Q: The target is dihydroneopterin aldolase from Colibacter massiliensis.

Target sequence: MDEILITGLTFQGYHGCLPEERKAPQPFIIDLALRLDLSAAAATDDLTNTVDYDKVCLITAAVVEGIPRNLIETVASSVCDALLREFAPLASVAVTLHKPQAPVRRNFSDIAVHMERVRHE

Starting minibinder sequence: GMSEPFREALEELREHAEDPTVRALLEIAEEAARRPFSAEDMERIAANLEFLAEHLPGGSEEYRELALRLAREIVRSR

A: All structures and outcomes here are computed, with effects on binding inferred from models of the complex and not from measurements.

Q: What does D41E do to the starting binder?

A: It is predicted to destabilize the complex greatly. In the parent, D41 in helix 3 forms a salt bridge with the target's R22. Glutamate keeps the charge and adds a methylene, yet the variant has no reliable docked position. Side-chain length may matter here, though the contacts cannot show how. D41 stays.

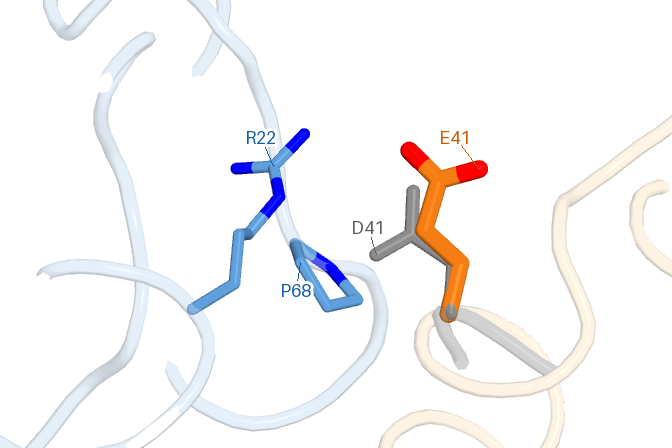
D41E near the target's R22 and P68, with the variant laid onto the parent's pose, the old side chain gray, the new one orange and target residues blue. Here and below, any dashes link polar atoms that lie close in one sampled model; the text follows the consensus of the predictions, so the two can differ.

Q: What about F37A, in the loop before helix 3?

A: A large destabilization is predicted, so the parent is unchanged. The binder's F37 rests its ring against I67 in a target loop. With alanine, the model cannot place the binder with any certainty. A methyl group probably leaves too much of that hydrophobic contact unfilled.

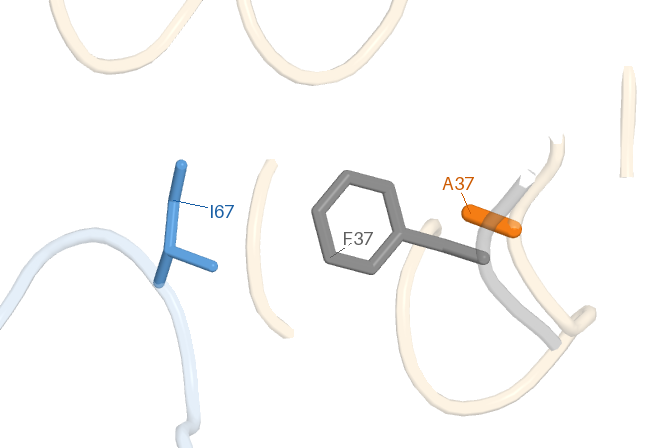
F37A beside the target's I67, with the variant overlaid on the parent's pose.

Q: How does L56I fare?

A: Predicted stability is essentially unchanged. L56, in a binder loop, lies against the target's L58, while isoleucine makes no consistent contact with the target. Since that loss costs little, the contact appears to be peripheral. The parent keeps leucine.

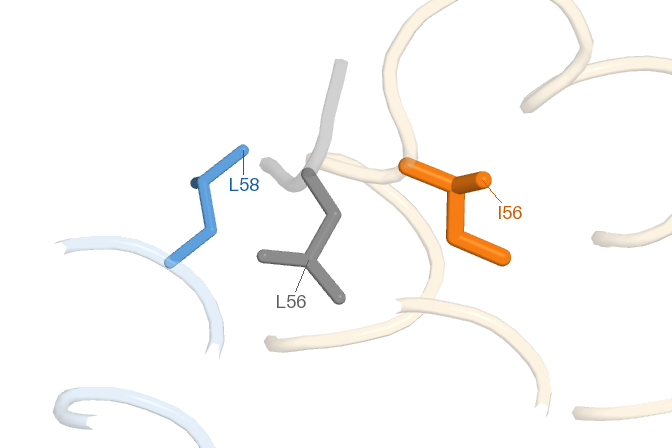
L56I shown with the target's L58.

Q: And L52E, in helix 3?

A: This mutation is predicted to destabilize the complex severely and is dropped. The binder's L52 covers A62 on a target helix, and the glutamate variant yields no trustworthy binding arrangement. A likely reason is that a carboxylate gives up favorable contact with water on approaching a nonpolar surface, with no partner to compensate.

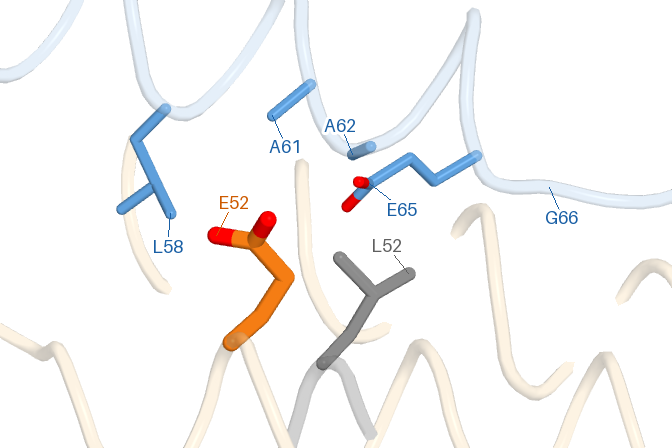
L52E among the target's L58, A61, A62, E65 and G66.

Q: What happens with the neighboring mutation, F51R?

A: It is predicted to stabilize the complex, and this variant becomes the parent. Phenylalanine only grazes the target's E65, whereas arginine lies along it and forms a salt bridge. Elsewhere, the binder's R44 gains a hydrogen bond to the backbone of target R22, and the binder's L56 leaves target L58. Giving an acidic residue a positive partner plausibly accounts for the gain.

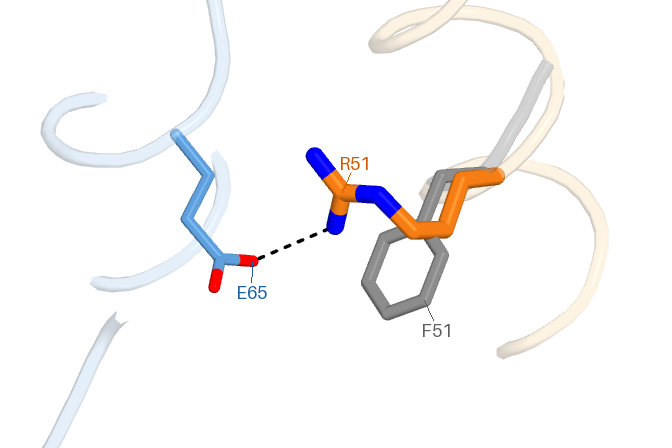
F51R next to the target's E65.

Q: What does R44H do on that parent?

A: The complex is predicted to be about as stable as before, so R44 stays. This helix 3 arginine sits against the target's Y14 and P68 and hydrogen bonds to Y14 and the R22 backbone. Histidine keeps the Y14 packing and the backbone bond but gives up the rest.

Nearby, binder E40 and D41 pick up contacts with target K23 and P68, while binder N48, R51 and P57 lose packing with target G66, E65 and L58, respectively. These shifts may roughly cancel.

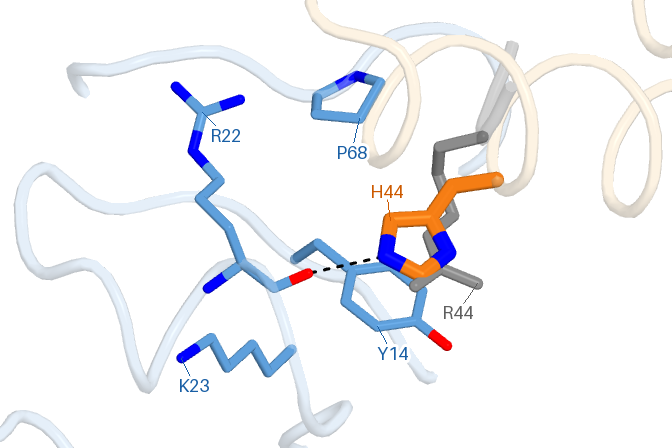
R44H with the target's Y14, R22, K23 and P68.

Q: What does L52E do with R51 beside it?

A: The prediction is again a large destabilization, and leucine is retained. In this parent, L52 touches both A62 and E65 of the target. Glutamate lies against the target's A61 and A62, but brings its negative charge near E65. Repulsion probably adds to the cost of putting a charge on a nonpolar patch, and the neighboring arginine does not rescue it.

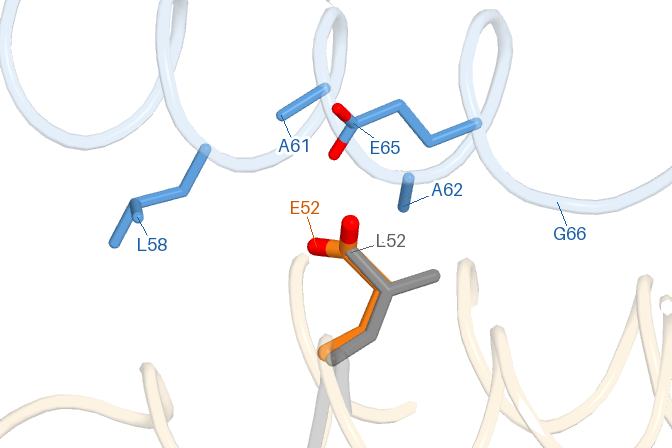
L52E in the R51 background, with the target's L58, A61, A62, E65 and G66.

Q: How about I28Q, in helix 2?

A: It is predicted to destabilize the complex sharply. The binder's I28 fits against the target's A62 and G66, and with glutamine the docking becomes uncertain. Alanine and glycine have little or no side chain, so they leave a shallow surface that a branched hydrophobic residue can cover. A flexible polar amide presumably suits it poorly. I28 remains.

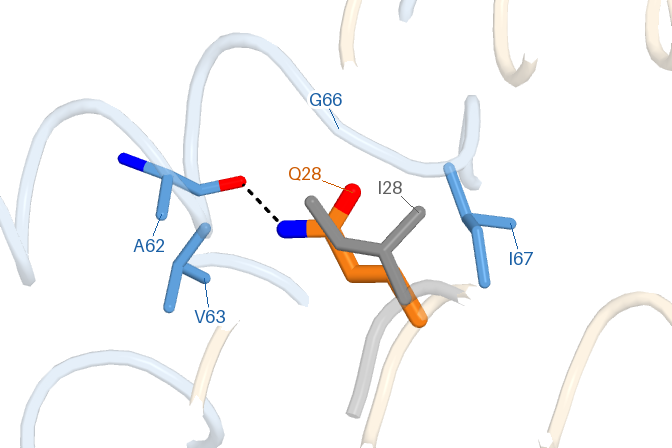
I28Q beside the target's A62, V63, G66 and I67.

Q: What is the effect of P20L?

A: The models predict a more stable complex, and L20 joins R51 in the parent. Proline in helix 2 only brushes the target's K55, I59 and E86. Leucine settles against all of them and reaches L58 as well. The binder's E40 also gains a salt bridge to target K23, while binder I28 loses contact with target A62 and binder R51 lies less closely along target E65. The benefit probably comes from covering more nonpolar surface, including the carbon stems of the charged side chains.

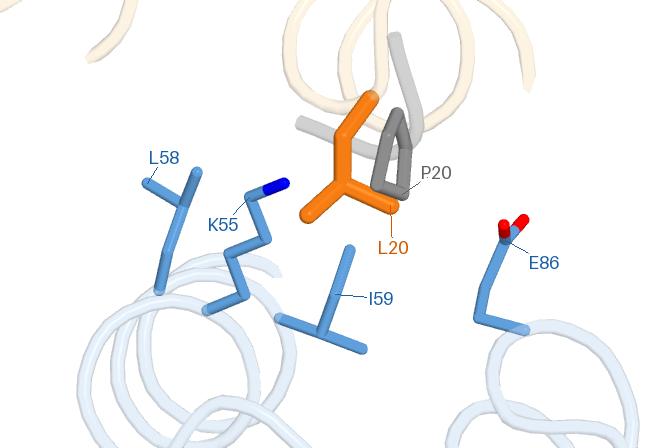
P20L with the target's K55, L58, I59 and E86.

Q: What does F37T give?

A: It gives a large predicted destabilization and is not kept. The parent's F37 still leans on the target's I67, and the threonine variant finds no dependable position on the target. Threonine is bigger than alanine but still short, and partly polar. Both results suggest that this loop position needs hydrophobic bulk, though neither shows that it must be aromatic.

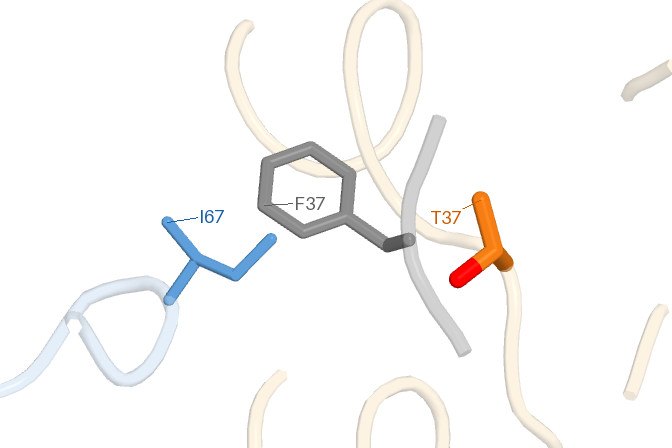
F37T next to the target's I67.

Q: And R23S in the binder?

A: This one is predicted to destabilize the complex. R23 in helix 2 runs alongside the target's E86 and forms a salt bridge with it. Serine still hydrogen bonds to E86, but has neither the charge nor the long stem. A neutral hydrogen bond seems an incomplete substitute, and arginine stays.

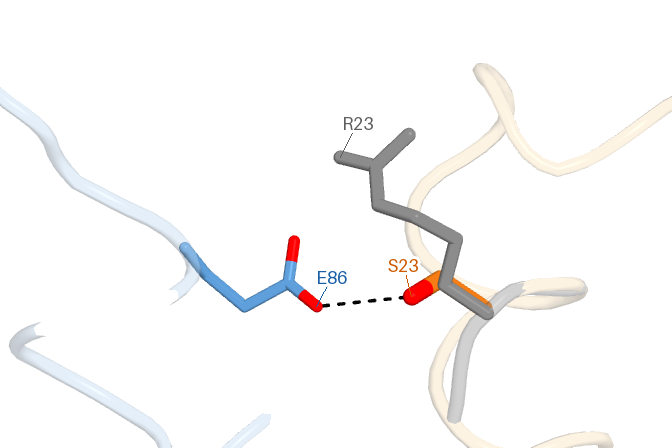
R23S with the target's E86.

Q: What comes of A24L?

A: Stabilization is predicted, so the parent now carries P20L+A24L+F51R. Alanine in helix 2 scarcely reaches the target's I59 and A62, while leucine nestles against both and against L58. It probably fills spare room on the same hydrophobic face that the binder's L20 covers, one helical turn away.

Other contacts shift too. The binder's H55 meets target L58, and its R44 trades the hydrogen bond to target Y14 for one to the backbone of target K23. Binder R23 loses its packing with target E86 but keeps the salt bridge.

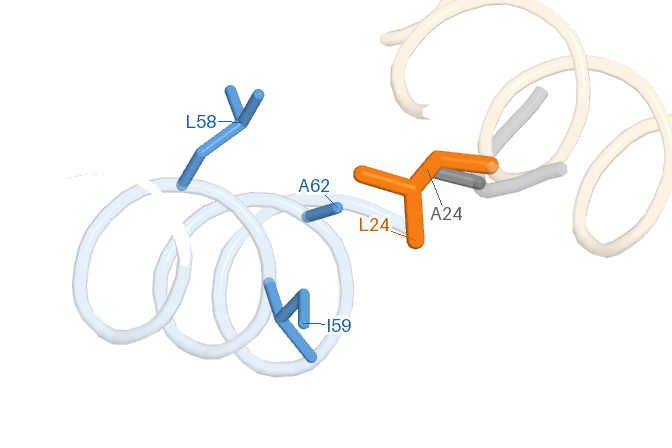
A24L with the target's L58, I59 and A62.

Q: How does R44H behave in this background?

A: Once more, predicted stability hardly moves. Arginine lies against the target's Y14 and P68 and hydrogen bonds to the backbones of target R22 and K23. Histidine preserves everything except the bond to K23. In both backgrounds it keeps the Y14 contact and the R22 backbone bond, which may be why it serves about as well. The parent keeps R44.

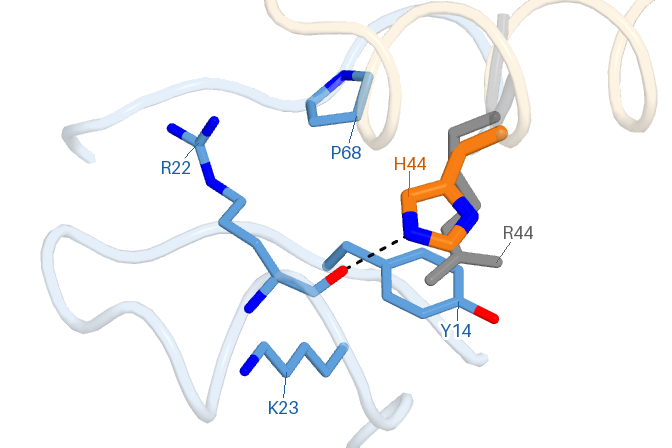
R44H in the P20L+A24L+F51R background, with the target's Y14, R22, K23 and P68.

Q: What about N48A?

A: It is predicted to leave stability much the same, and is not adopted. N48 in helix 3 sits against the target's E65 and G66 and hydrogen bonds to their backbones. Alanine retains only the contact with G66. Binder I28, E40 and I45 also lose contacts with target G66, R22 and P68, respectively.

The contacts do not explain why so many losses cost so little. Alanine's preference for helices might compensate, and interface hydrogen bonds often do little more than replace bonds to water.

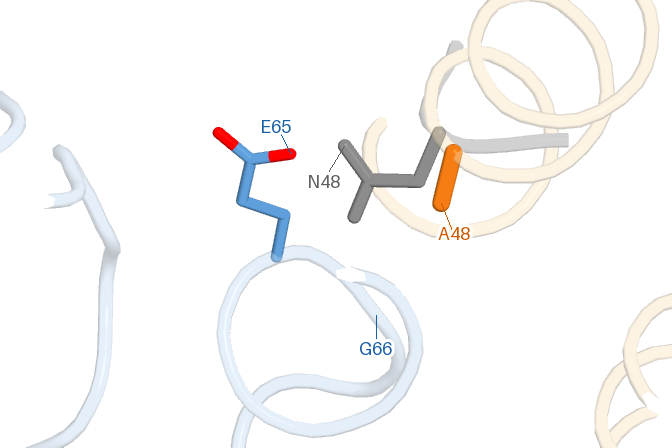
N48A beside the target's E65 and G66.

Q: What does D41E do on the present parent?

A: It is predicted to destabilize the complex, though less drastically than in the starting binder. Aspartate here pairs with the target's R22 and touches P68. Glutamate keeps the salt bridge but loses P68. The binder's R44 also leaves P68 as its F37 gains that contact, and binder E40 comes away from target R22. The longer side chain seems to disturb the local fit even with the charges matched, so D41 stays.

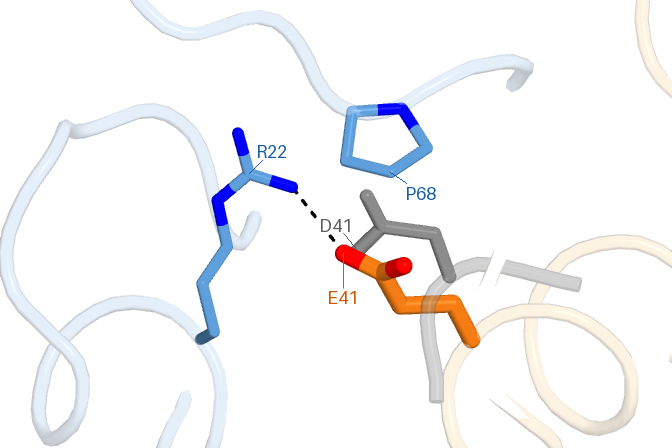
D41E in the P20L+A24L+F51R background, with the target's R22 and P68.

Q: How does the binder's H55R turn out?

A: No appreciable change in stability is predicted. Histidine in helix 3 touches the target's L58, and arginine has no lasting contact with the target. Binder L56 takes up the L58 contact, L52 reaches target E65, and R44 regains its bond to target Y14.

Against that, binder E40 and D41 lose packing with target R22 and P68, and binder R44 loses its bond to the target's K23 backbone. This edge of the interface appears able to rearrange at little cost. H55 is kept.

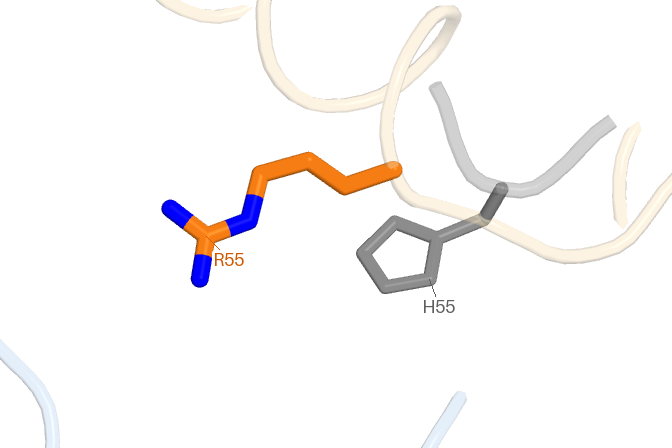
H55R with the old binder laid onto the new pose and no target residue near enough to draw.

Q: And E27D?

A: The predicted effect on stability is neutral, leaving the parent as it is. E27 in helix 2 forms a salt bridge with the target's R85, and the shorter aspartate still makes it. The binder's R44 loses its bond to the target's K23 backbone. Unlike binder position 41, this site accepts either acid, perhaps because R85 can adjust its reach.

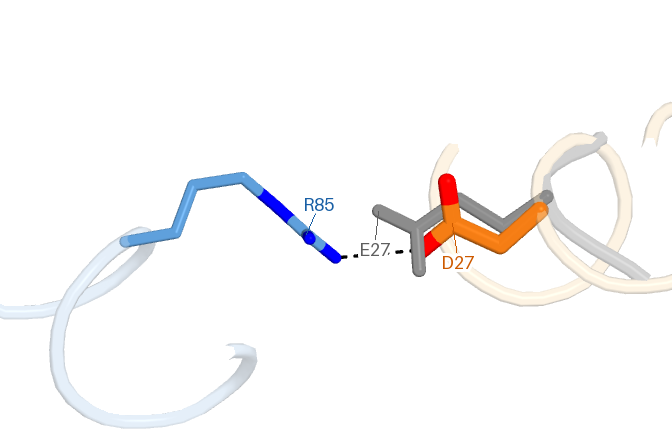
E27D with the target's R85.

Q: Which design comes out best overall?

A: It is the P20L+A24L+F51R variant, predicted to form a far more stable complex than the starting binder, with a confidently modelled interface.

Final sequence: GMSEPFREALEELREHAEDLTVRLLLEIAEEAARRPFSAEDMERIAANLERLAEHLPGGSEEYRELALRLAREIVRSR

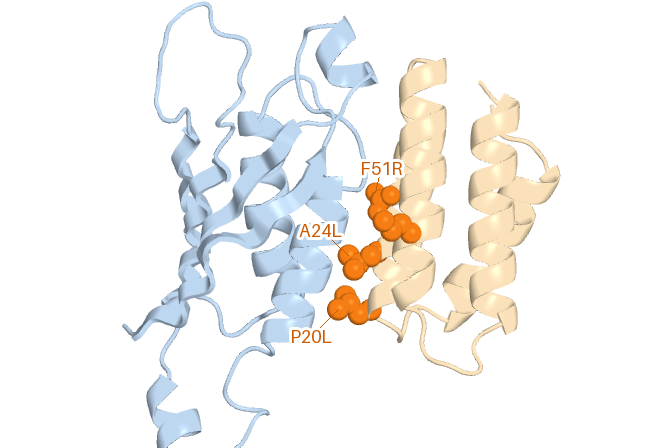
The whole final complex, with the target pale blue, the binder pale orange and the side chains that differ from the start as orange spheres.

Q: What does this target want from a binder?

A: The predictions favor hydrophobic coverage of the target's L58, I59 and A62 and the adjoining G66 and I67. On the binder, that means leucines at 20, 24 and 52, isoleucine at 28 and a bulky residue such as phenylalanine at 37. Binder I45 also lies against target I67 and P68, though no variant tests it.

Around that surface, the predictions favor complementary charges: binder arginines at 23 and 51 for target E86 and E65, either acid at binder 27 for target R85, and aspartate at binder 41 for target R22. Binder positions 44, 48, 55 and 56 tolerate the substitutions tried, so a visible contact is not always an important one.

The changes to avoid, by these predictions, are an acid at binder position 52, a polar amide at 28, small side chains at 37, serine in place of the charge at 23, and the longer acid at 41.